Side-chain edits to a nanobody against a Flavonifractor peptidoglycan binding-like domain

The site on this Flavonifractor protein, a peptidoglycan binding-like domain-containing protein, presents a binder with mixed chemistry. Aromatic and aliphatic side chains on its helices adjoin a group of arginines, and the amino-terminal loop adds further rings, an acid and exposed backbone. A binder has to cover the nonpolar surface while accommodating the charges around it. The structures here, like every effect on binding described, come from computer prediction and not from laboratory measurement.

The target sequence, which may be one domain of the protein, is: MYDWTPIPPGGRSAALQPAQAMFLELSQVLNGPQPGPVDGRHSGTSIQNVLWLQRMLGQAQTGVLDGPLFFRLAHLHRLCRRCGGT

The starting binder is a 125-residue nanobody: QVQLVESGGGSVQAGGSLRLSCAASGQTSSVELYGWFRQAPGKEREGVAALMVEFDVAYYADSVKGRFTVSLDNAKNTVYLQMNSLKPEDTALYYCAATDDIPPDPPTASDFDYWGQGTQVTVSA

Structure prediction before any mutation:
Amino acid sequence: MYDWTPIPPGGRSAALQPAQAMFLELSQVLNGPQPGPVDGRHSGTSIQNVLWLQRMLGQAQTGVLDGPLFFRLAHLHRLCRRCGGT
Amino acid sequence: QVQLVESGGGSVQAGGSLRLSCAASGQTSSVELYGWFRQAPGKEREGVAALMVEFDVAYYADSVKGRFTVSLDNAKNTVYLQMNSLKPEDTALYYCAATDDIPPDPPTASDFDYWGQGTQVTVSA
Repeated sequence: MYDWTPIPPGGRSAALQPAQAMFLELSQVLNGPQPGPVDGRHSGTSIQNVLWLQRMLGQAQTGVLDGPLFFRLAHLHRLCRRCGGT
Repeated sequence: QVQLVESGGGSVQAGGSLRLSCAASGQTSSVELYGWFRQAPGKEREGVAALMVEFDVAYYADSVKGRFTVSLDNAKNTVYLQMNSLKPEDTALYYCAATDDIPPDPPTASDFDYWGQGTQVTVSA
């Protein structure tokens, strides 16, 4: 079983940067996610985007980015990329 | 159609290091996810590491976190598994795997379409 150190609100991790990049790209095609910095700091828009994803998935809105949620985000991002392509 | 060939296995004393290689060929531009799996005798195949190609994001089994590192050399289409601080319980046949999709949950063996034949790693006490 894979494990990922959870990133709570207020946390800081380089591992957050790929997630922030995915949210930035999603914000260009979806109304829920908002554009924000890709800086590894889990504050402001970063927290709001995780809360949005948790709400969309019917999960508890903790604002914590963990491994399972990261894969759900990556899956959504890939789906939107395929839908947006030719 | 992706072909995967593992190499770099061998025997090592506990505490030692090995680097496994997985050479990918064929339609490698379509690969979204690489994985390393291992299977010890009498046990089920278990995930060791996964690498998401687009963002170069790695995910590790708890038992290897901090000791193993997965990486990709895009120019050579080769995935590496650097294994440090090896323990006897790391003894297994190690497999490289690939797929063209990203599953919604942390990946299991069933999520991968392409597999290598494996390379043996043996760690002596």

Residues are numbered sequentially along each chain, without an antibody numbering scheme. In the starting model, the binder's CDR2 loop lies over the target's Pro18, Met22, Phe70 and Phe71 and reaches Tyr2 and Trp4. CDR3 runs past the target's Phe71, Ala74 and His75, acidic residues from all three CDRs meet its arginines, and the framework forms backbone hydrogen bonds with its Met1 and Asp3. A script chooses the edits, all in the binder, and each design is built on and compared with the current lead, initially the starting sequence.

The first design carries P103M, and predicted binding is weaker. The binder's Pro103, in CDR3, only grazes the target's Phe71 and His75, yet with methionine there the complex cannot be modelled reliably. Since little direct contact is at stake, the proline may matter by restraining the loop's backbone.

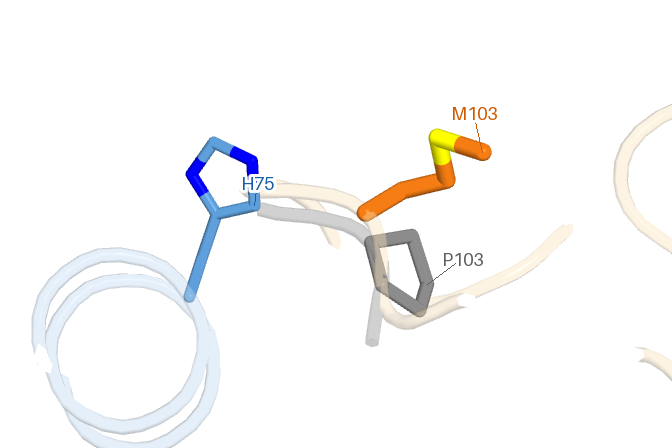
P103M beside the target's His75, with the old side chain in gray, the new one in orange and target residues in blue. Each close-up shows one of several predicted models, with close polar atoms joined by dashes; the text counts only contacts that most of the models share.

I102L also weakens predicted binding. The binder's Ile102 rests against the target's Ala74 and Arg78, and its backbone forms a hydrogen bond with His75. The leucine variant has no dependable placement. Leucine is equally large and similarly nonpolar but branches farther from the backbone, which suggests that shape matters here.

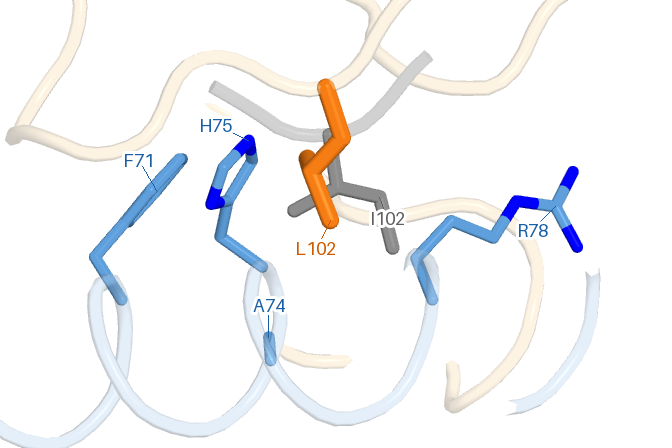
I102L with the target's Phe71, Ala74, His75 and Arg78.

With F55T+P103T, predicted binding is much weaker. In CDR2, the binder's Phe55 covers the target's Pro18, Met22 and His77, a surface that a small, polar threonine is unlikely to span. The other edit again removes the CDR3 proline. No trustworthy arrangement emerges, and the loss cannot be divided between the two.

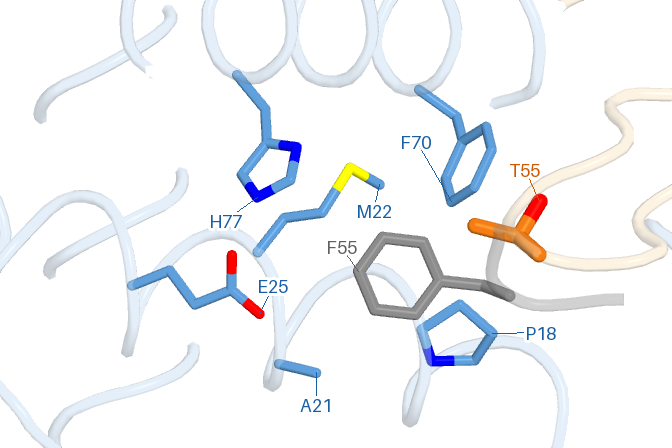
F55T among the target's Pro18, Ala21, Met22, Glu25, Phe70 and His77.

M52R gives weaker predicted binding. The binder's Met52, in CDR2, lies against the target's Phe70, Phe71 and Ala74. The arginine variant's position on the target is uncertain, but a charged group would plausibly be costly to bury in such nonpolar surroundings.

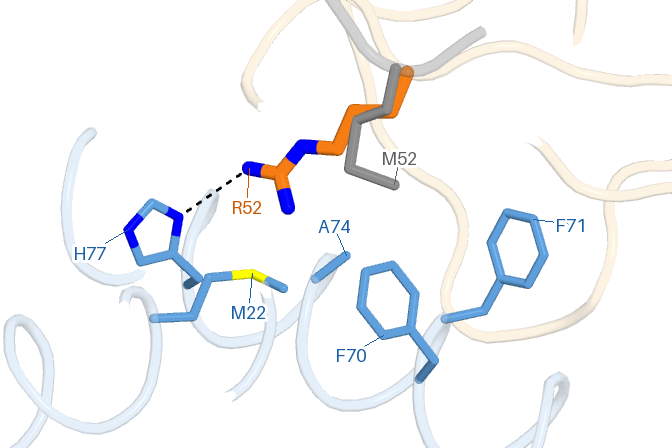
M52R near the target's Met22, Phe70, Phe71, Ala74 and His77.

The next design, I102D, is predicted to bind much more weakly. An acid might seem a natural partner for the target's Arg78, but it replaces the hydrocarbon that lies along that residue and Ala74, and the model finds no convincing complex. The position appears to need nonpolar contact more than a complementary charge.

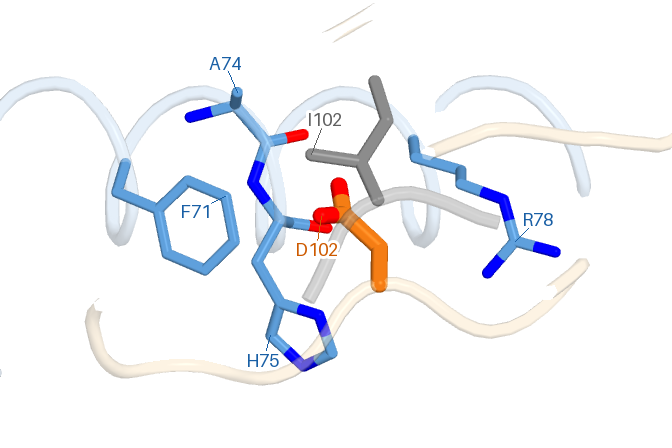
I102D with the target's Phe71, Ala74, His75 and Arg78.

D56G leaves predicted binding essentially unchanged. Although this residue sits between two contacting residues of CDR2, neither aspartate nor glycine touches the target consistently. The edit is not kept, and the starting sequence remains the current lead.

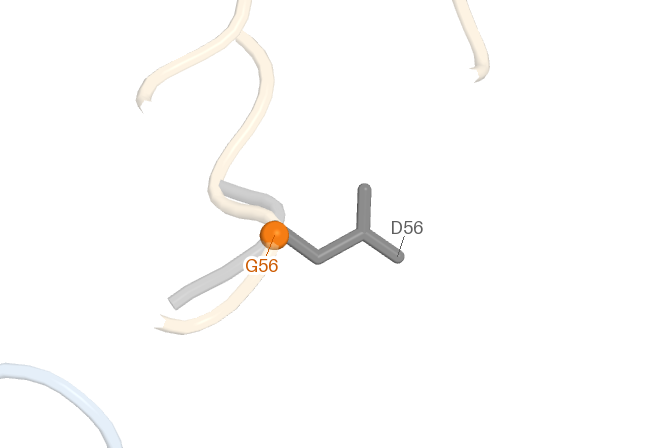
D56G, with no target residue close enough to be drawn.

D105H strengthens predicted binding and becomes the current lead. In CDR3, the binder's Asp105 brushes the target's Phe71 and Arg72, whereas histidine brushes only Phe71. Elsewhere, the salt bridge between the binder's Asp101 and the target's Arg82 disappears. These contacts do not explain the gain, which may arise indirectly through the conformation of the loop.

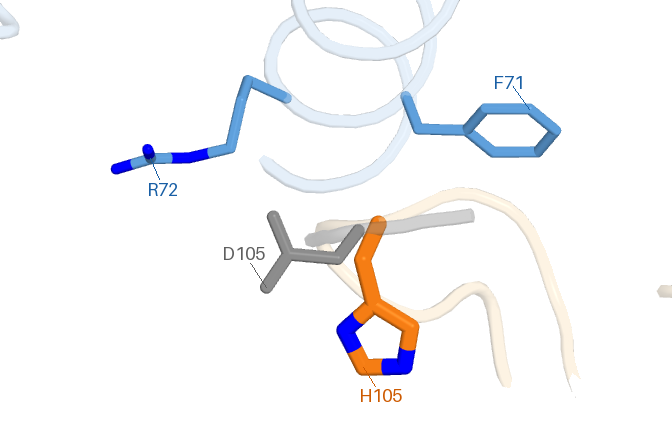
D105H beside the target's Phe71 and Arg72.

When P107L is added, predicted binding becomes much weaker. The binder's Pro107, in CDR3, sits against the target's Phe71, while leucine makes no lasting contact. The wider interface shifts too. The binder's Leu33, Asp56 and Tyr59 pick up contacts, but its Val57 leaves the target's Pro18 and its Glu32 loses a salt bridge to Arg81. The proline probably both touches the target and shapes the loop that sets the binder's orientation.

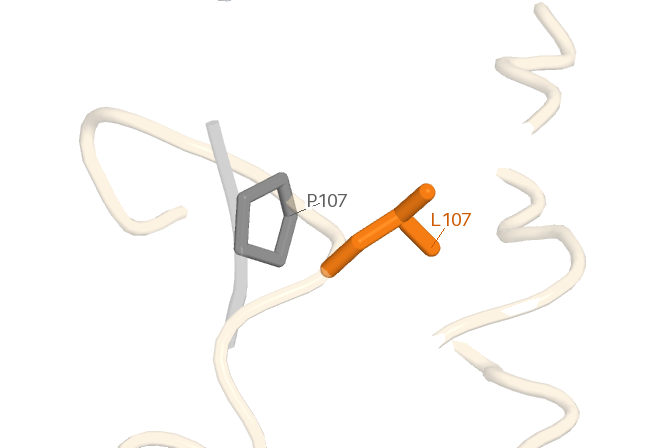
P107L, with the old binder laid onto the new pose and no target residue close enough to be drawn.

Predicted binding is weaker with F55L. In the current lead, the binder's Phe55 spans the target's Pro18, Ala21, Met22 and His77, and leucine keeps only Met22. The salt bridge from the binder's Glu32 to the target's Arg81 is also lost. Being nonpolar is apparently not sufficient, as this patch seems to need the breadth of the ring.

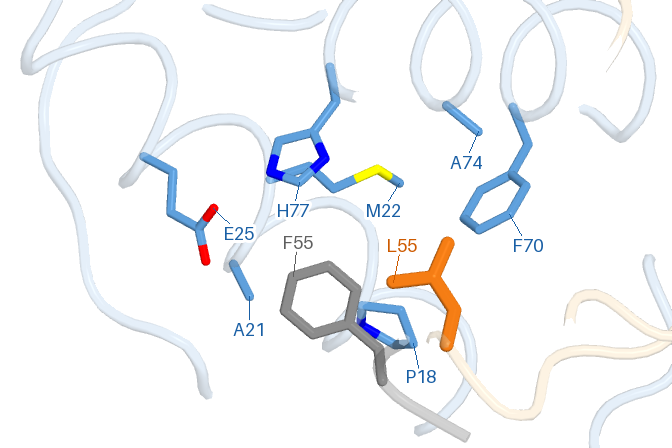
F55L among the target's Pro18, Ala21, Met22, Glu25, Phe70, Ala74 and His77.

Y59I yields stronger predicted binding and joins D105H in the current lead. The binder's Tyr59, in CDR2, contacts the target's Tyr2, Trp4 and Phe71, and isoleucine retains Trp4 and Phe71. The binder's Ile102 now reaches Phe71 as well, while its Met52 loses Ala74. A compact aliphatic side chain may let the loops settle better around the target's rings, though the contacts alone do not establish this.

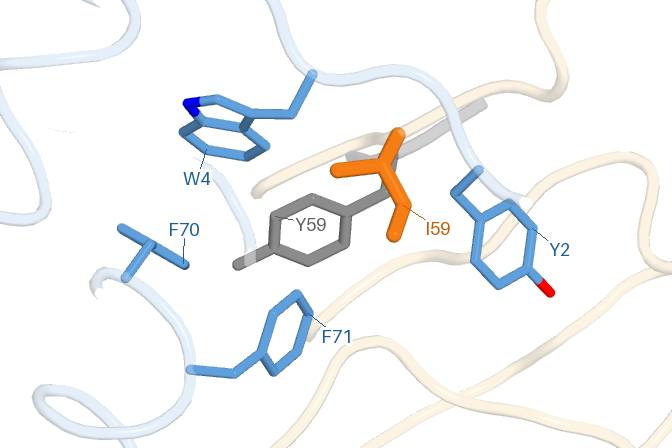
Y59I with the target's Tyr2, Trp4, Phe70 and Phe71.

On this background, F55V makes predicted binding much weaker. Like leucine, valine touches the target's Met22 but gives up Pro18, Ala21 and His77. New contacts from the binder's Met52 to the target's Phe71 and Ala74, and from its Glu54 to Arg81, seem unable to make up for the uncovered surface.

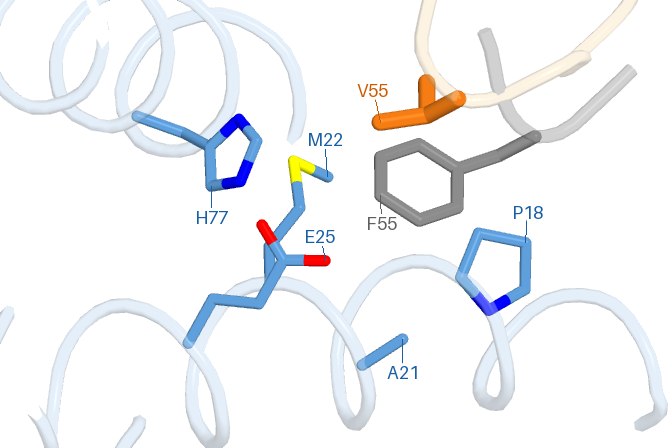
F55V among the target's Pro18, Ala21, Met22, Glu25 and His77.

The pair I102M+P103Y gives much weaker predicted binding. Methionine preserves the contacts of the binder's Ile102 with the target's Phe71, Ala74 and Arg78, but the backbone hydrogen bond to His75 is gone. Tyrosine, for all its size, skims Phe71 and His75 just as proline does, and the binder's Phe55 loses the target's His77. A displaced CDR3 backbone would fit these changes, and either edit could be responsible.

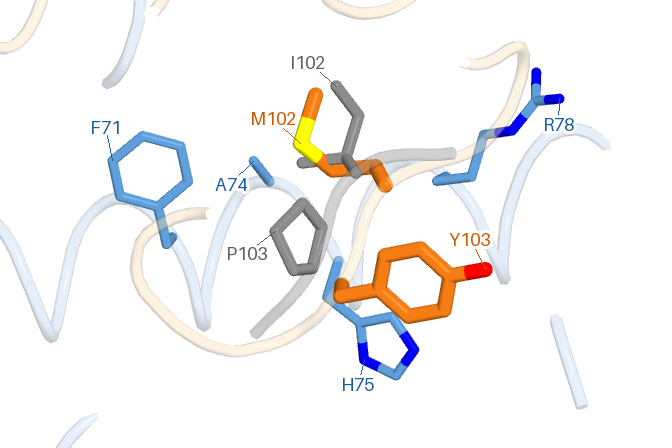
I102M+P103Y with the target's Phe71, Ala74, His75 and Arg78.

H105V greatly weakens predicted binding. The binder's His105 makes only glancing contact with the target's Phe71, yet the valine variant cannot be placed with confidence. Valine also lacks aspartate's negative charge, so removing that charge is not enough to account for the benefit of histidine. Branching close to the backbone may suit this proline-rich loop poorly.

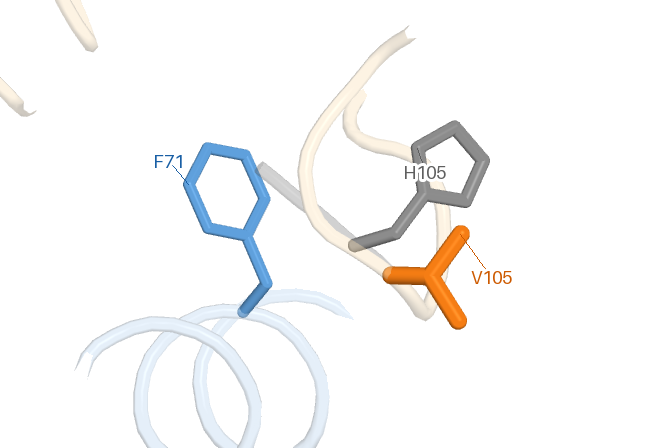
H105V beside the target's Phe71.

With I102N, predicted binding is again much weaker, and the modelled complex is unreliable. An amide replaces the hydrocarbon lying against the target's Phe71, Ala74 and Arg78. Since neutral asparagine and charged aspartate both fare badly, polarity is a likely problem, in addition to the shape preference suggested by leucine.

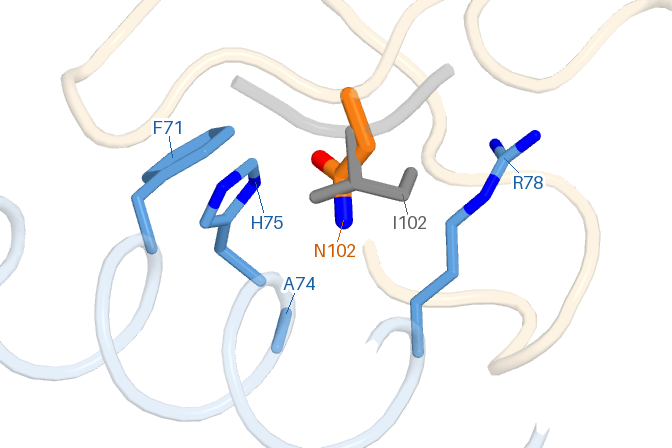
I102N with the target's Phe71, Ala74, His75 and Arg78.

A50V makes no appreciable difference to predicted binding. In the current lead, the binder's Ala50, in CDR2, has no persistent contact. Valine reaches the target's Tyr2, but the binder's Ile102 loses Phe71, and the two changes may offset each other. Alanine is retained.

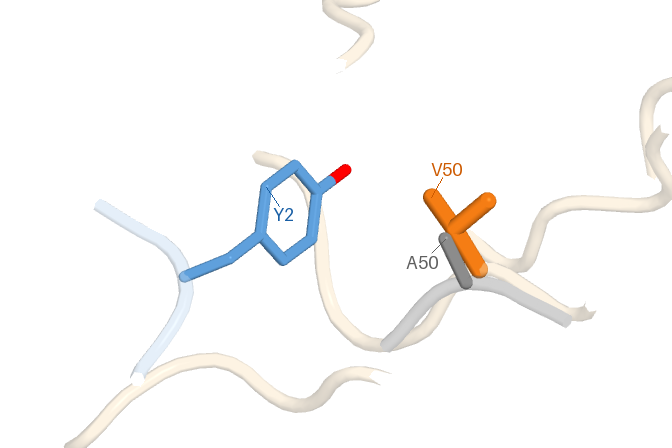
A50V beside the target's Tyr2.

For E54H+P106Y, predicted binding is stronger, and both edits enter the current lead. In CDR2, the binder's Glu54 forms a salt bridge with the target's Arg81 but also lies near the like-charged Glu25. Histidine avoids that repulsion while lying against Arg81 and hydrogen bonding to it. In CDR3, the binder's Pro106 touches the target's Pro68 and Phe71, and tyrosine extends this to Tyr2, Trp4 and Gly67, bridging the helical surface and the amino-terminal loop. Backbone hydrogen bonds appear from the binder's Asp62 to the target's Met1 and from its Pro107 to Tyr2, and its Ile102 gains side-chain contact with His75. Both edits are chemically plausible contributors, and neither is tested alone.

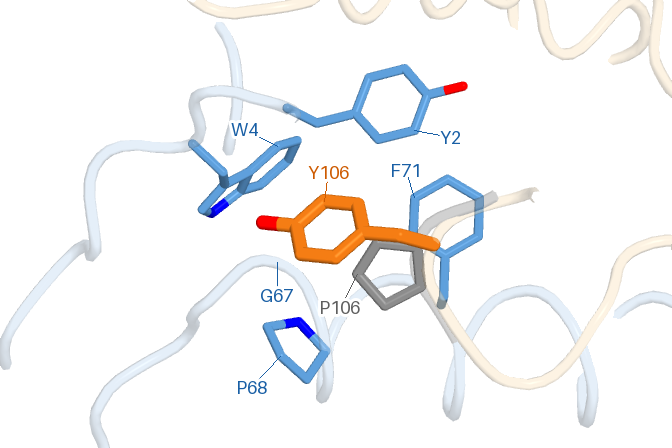
P106Y among the target's Tyr2, Trp4, Gly67, Pro68 and Phe71.

Repeating F55V in this new context gives weaker predicted binding. Valine once more holds only the target's Met22, although the binder's Met52 gains Phe71. The penalty is smaller than before, perhaps because the rest of the interface now provides more support.

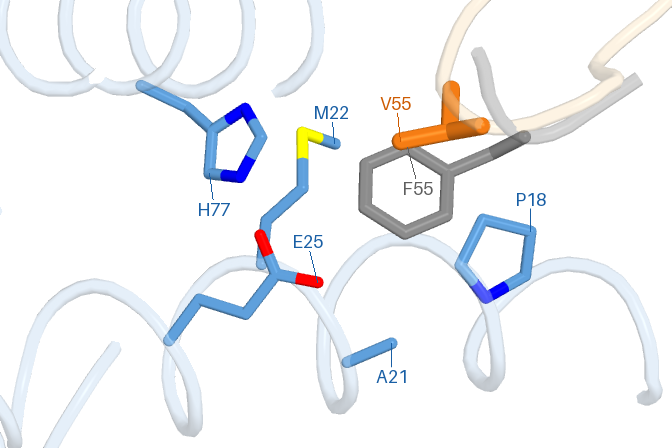
F55V in the updated binder, with the target's Pro18, Ala21, Met22, Glu25 and His77.

V31I+F55V likewise weakens predicted binding. The binder's residue 31, in CDR1, stays clear of steady contact as either valine or isoleucine, and Val55 again abandons the target's Pro18, Ala21 and His77. Because F55V alone behaves similarly, the missing ring is the probable cause.

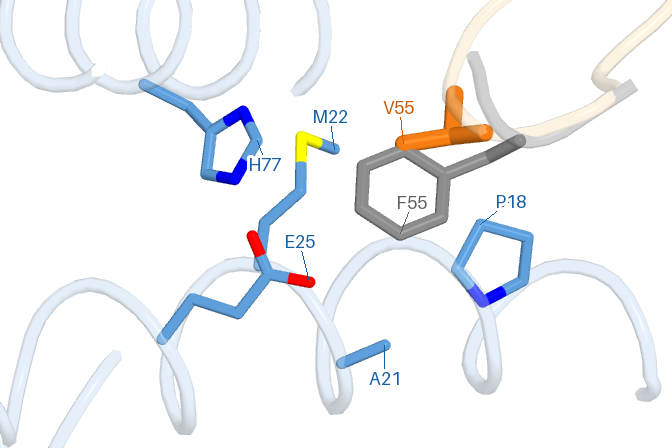
F55V in the V31I+F55V design, with the target's Pro18, Ala21, Met22, Glu25 and His77.

Predicted binding stays about the same with Y34F. The edit removes a hydroxyl from a CDR1 residue that has no regular contact with the target in either form, and it is not carried forward.

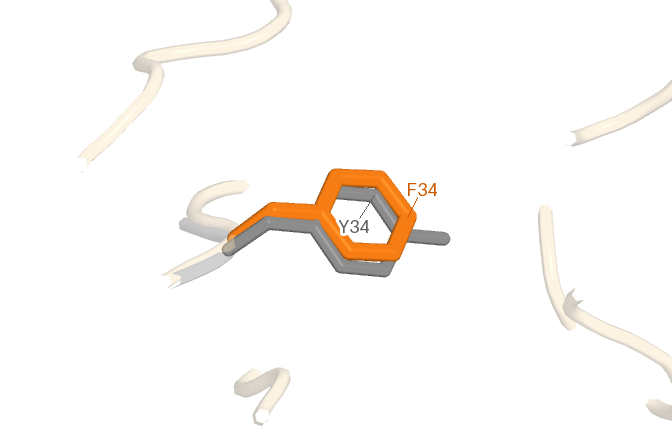
Y34F, with no target residue near enough to be shown.

The best design overall is therefore E54H+Y59I+D105H+P106Y. Its predicted binding is much stronger than that of the starting nanobody, and its interface is modelled with confidence.

Its sequence is: QVQLVESGGGSVQAGGSLRLSCAASGQTSSVELYGWFRQAPGKEREGVAALMVHFDVAIYADSVKGRFTVSLDNAKNTVYLQMNSLKPEDTALYYCAATDDIPPHYPTASDFDYWGQGTQVTVSA

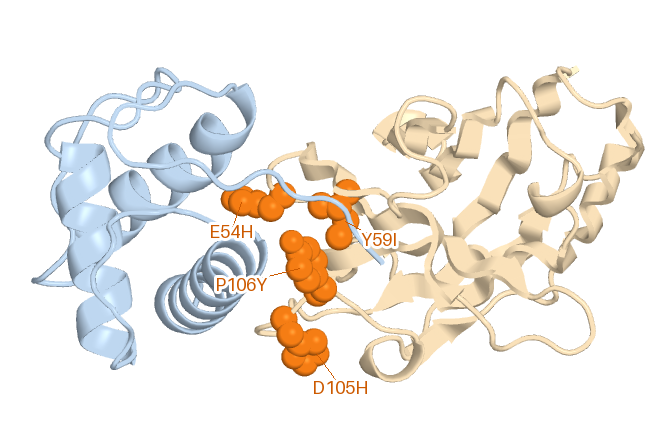
The whole final complex, with the target in pale blue, the binder in pale orange and the side chains that differ from the start as orange spheres.

Against this target, the predictions favor nonpolar side chains of particular shapes. In CDR2, they favor the broad ring of Phe55 over the target's Pro18, Ala21, Met22 and His77, an uncharged Met52 against Phe70, and a compact Ile59 beside Phe71 and the amino-terminal loop. In CDR3, they favor Ile102 against the target's Phe71, Ala74, His75 and Arg78, with its backbone hydrogen bond intact, together with Pro103, His105 and Pro107, which may act partly through loop shape. The binder's Tyr106, reaching the target's Tyr2 and Trp4, and its His54, beside Arg81, are favored as a pair.

Around this core, the best model retains salt bridges from the binder's Glu32 to the target's Arg78 and Arg81, and backbone hydrogen bonds from its Tyr60 and Asp62 to the target's Asp3 and Met1, although no edit tests these binder residues directly. The changes tried at binder positions 34, 50 and 56 have little predicted effect. The predictions argue against smaller side chains at 55, arginine at 52, polar or differently branched residues at 102, valine at 105, and the replacements tried for the prolines at 103 and 107.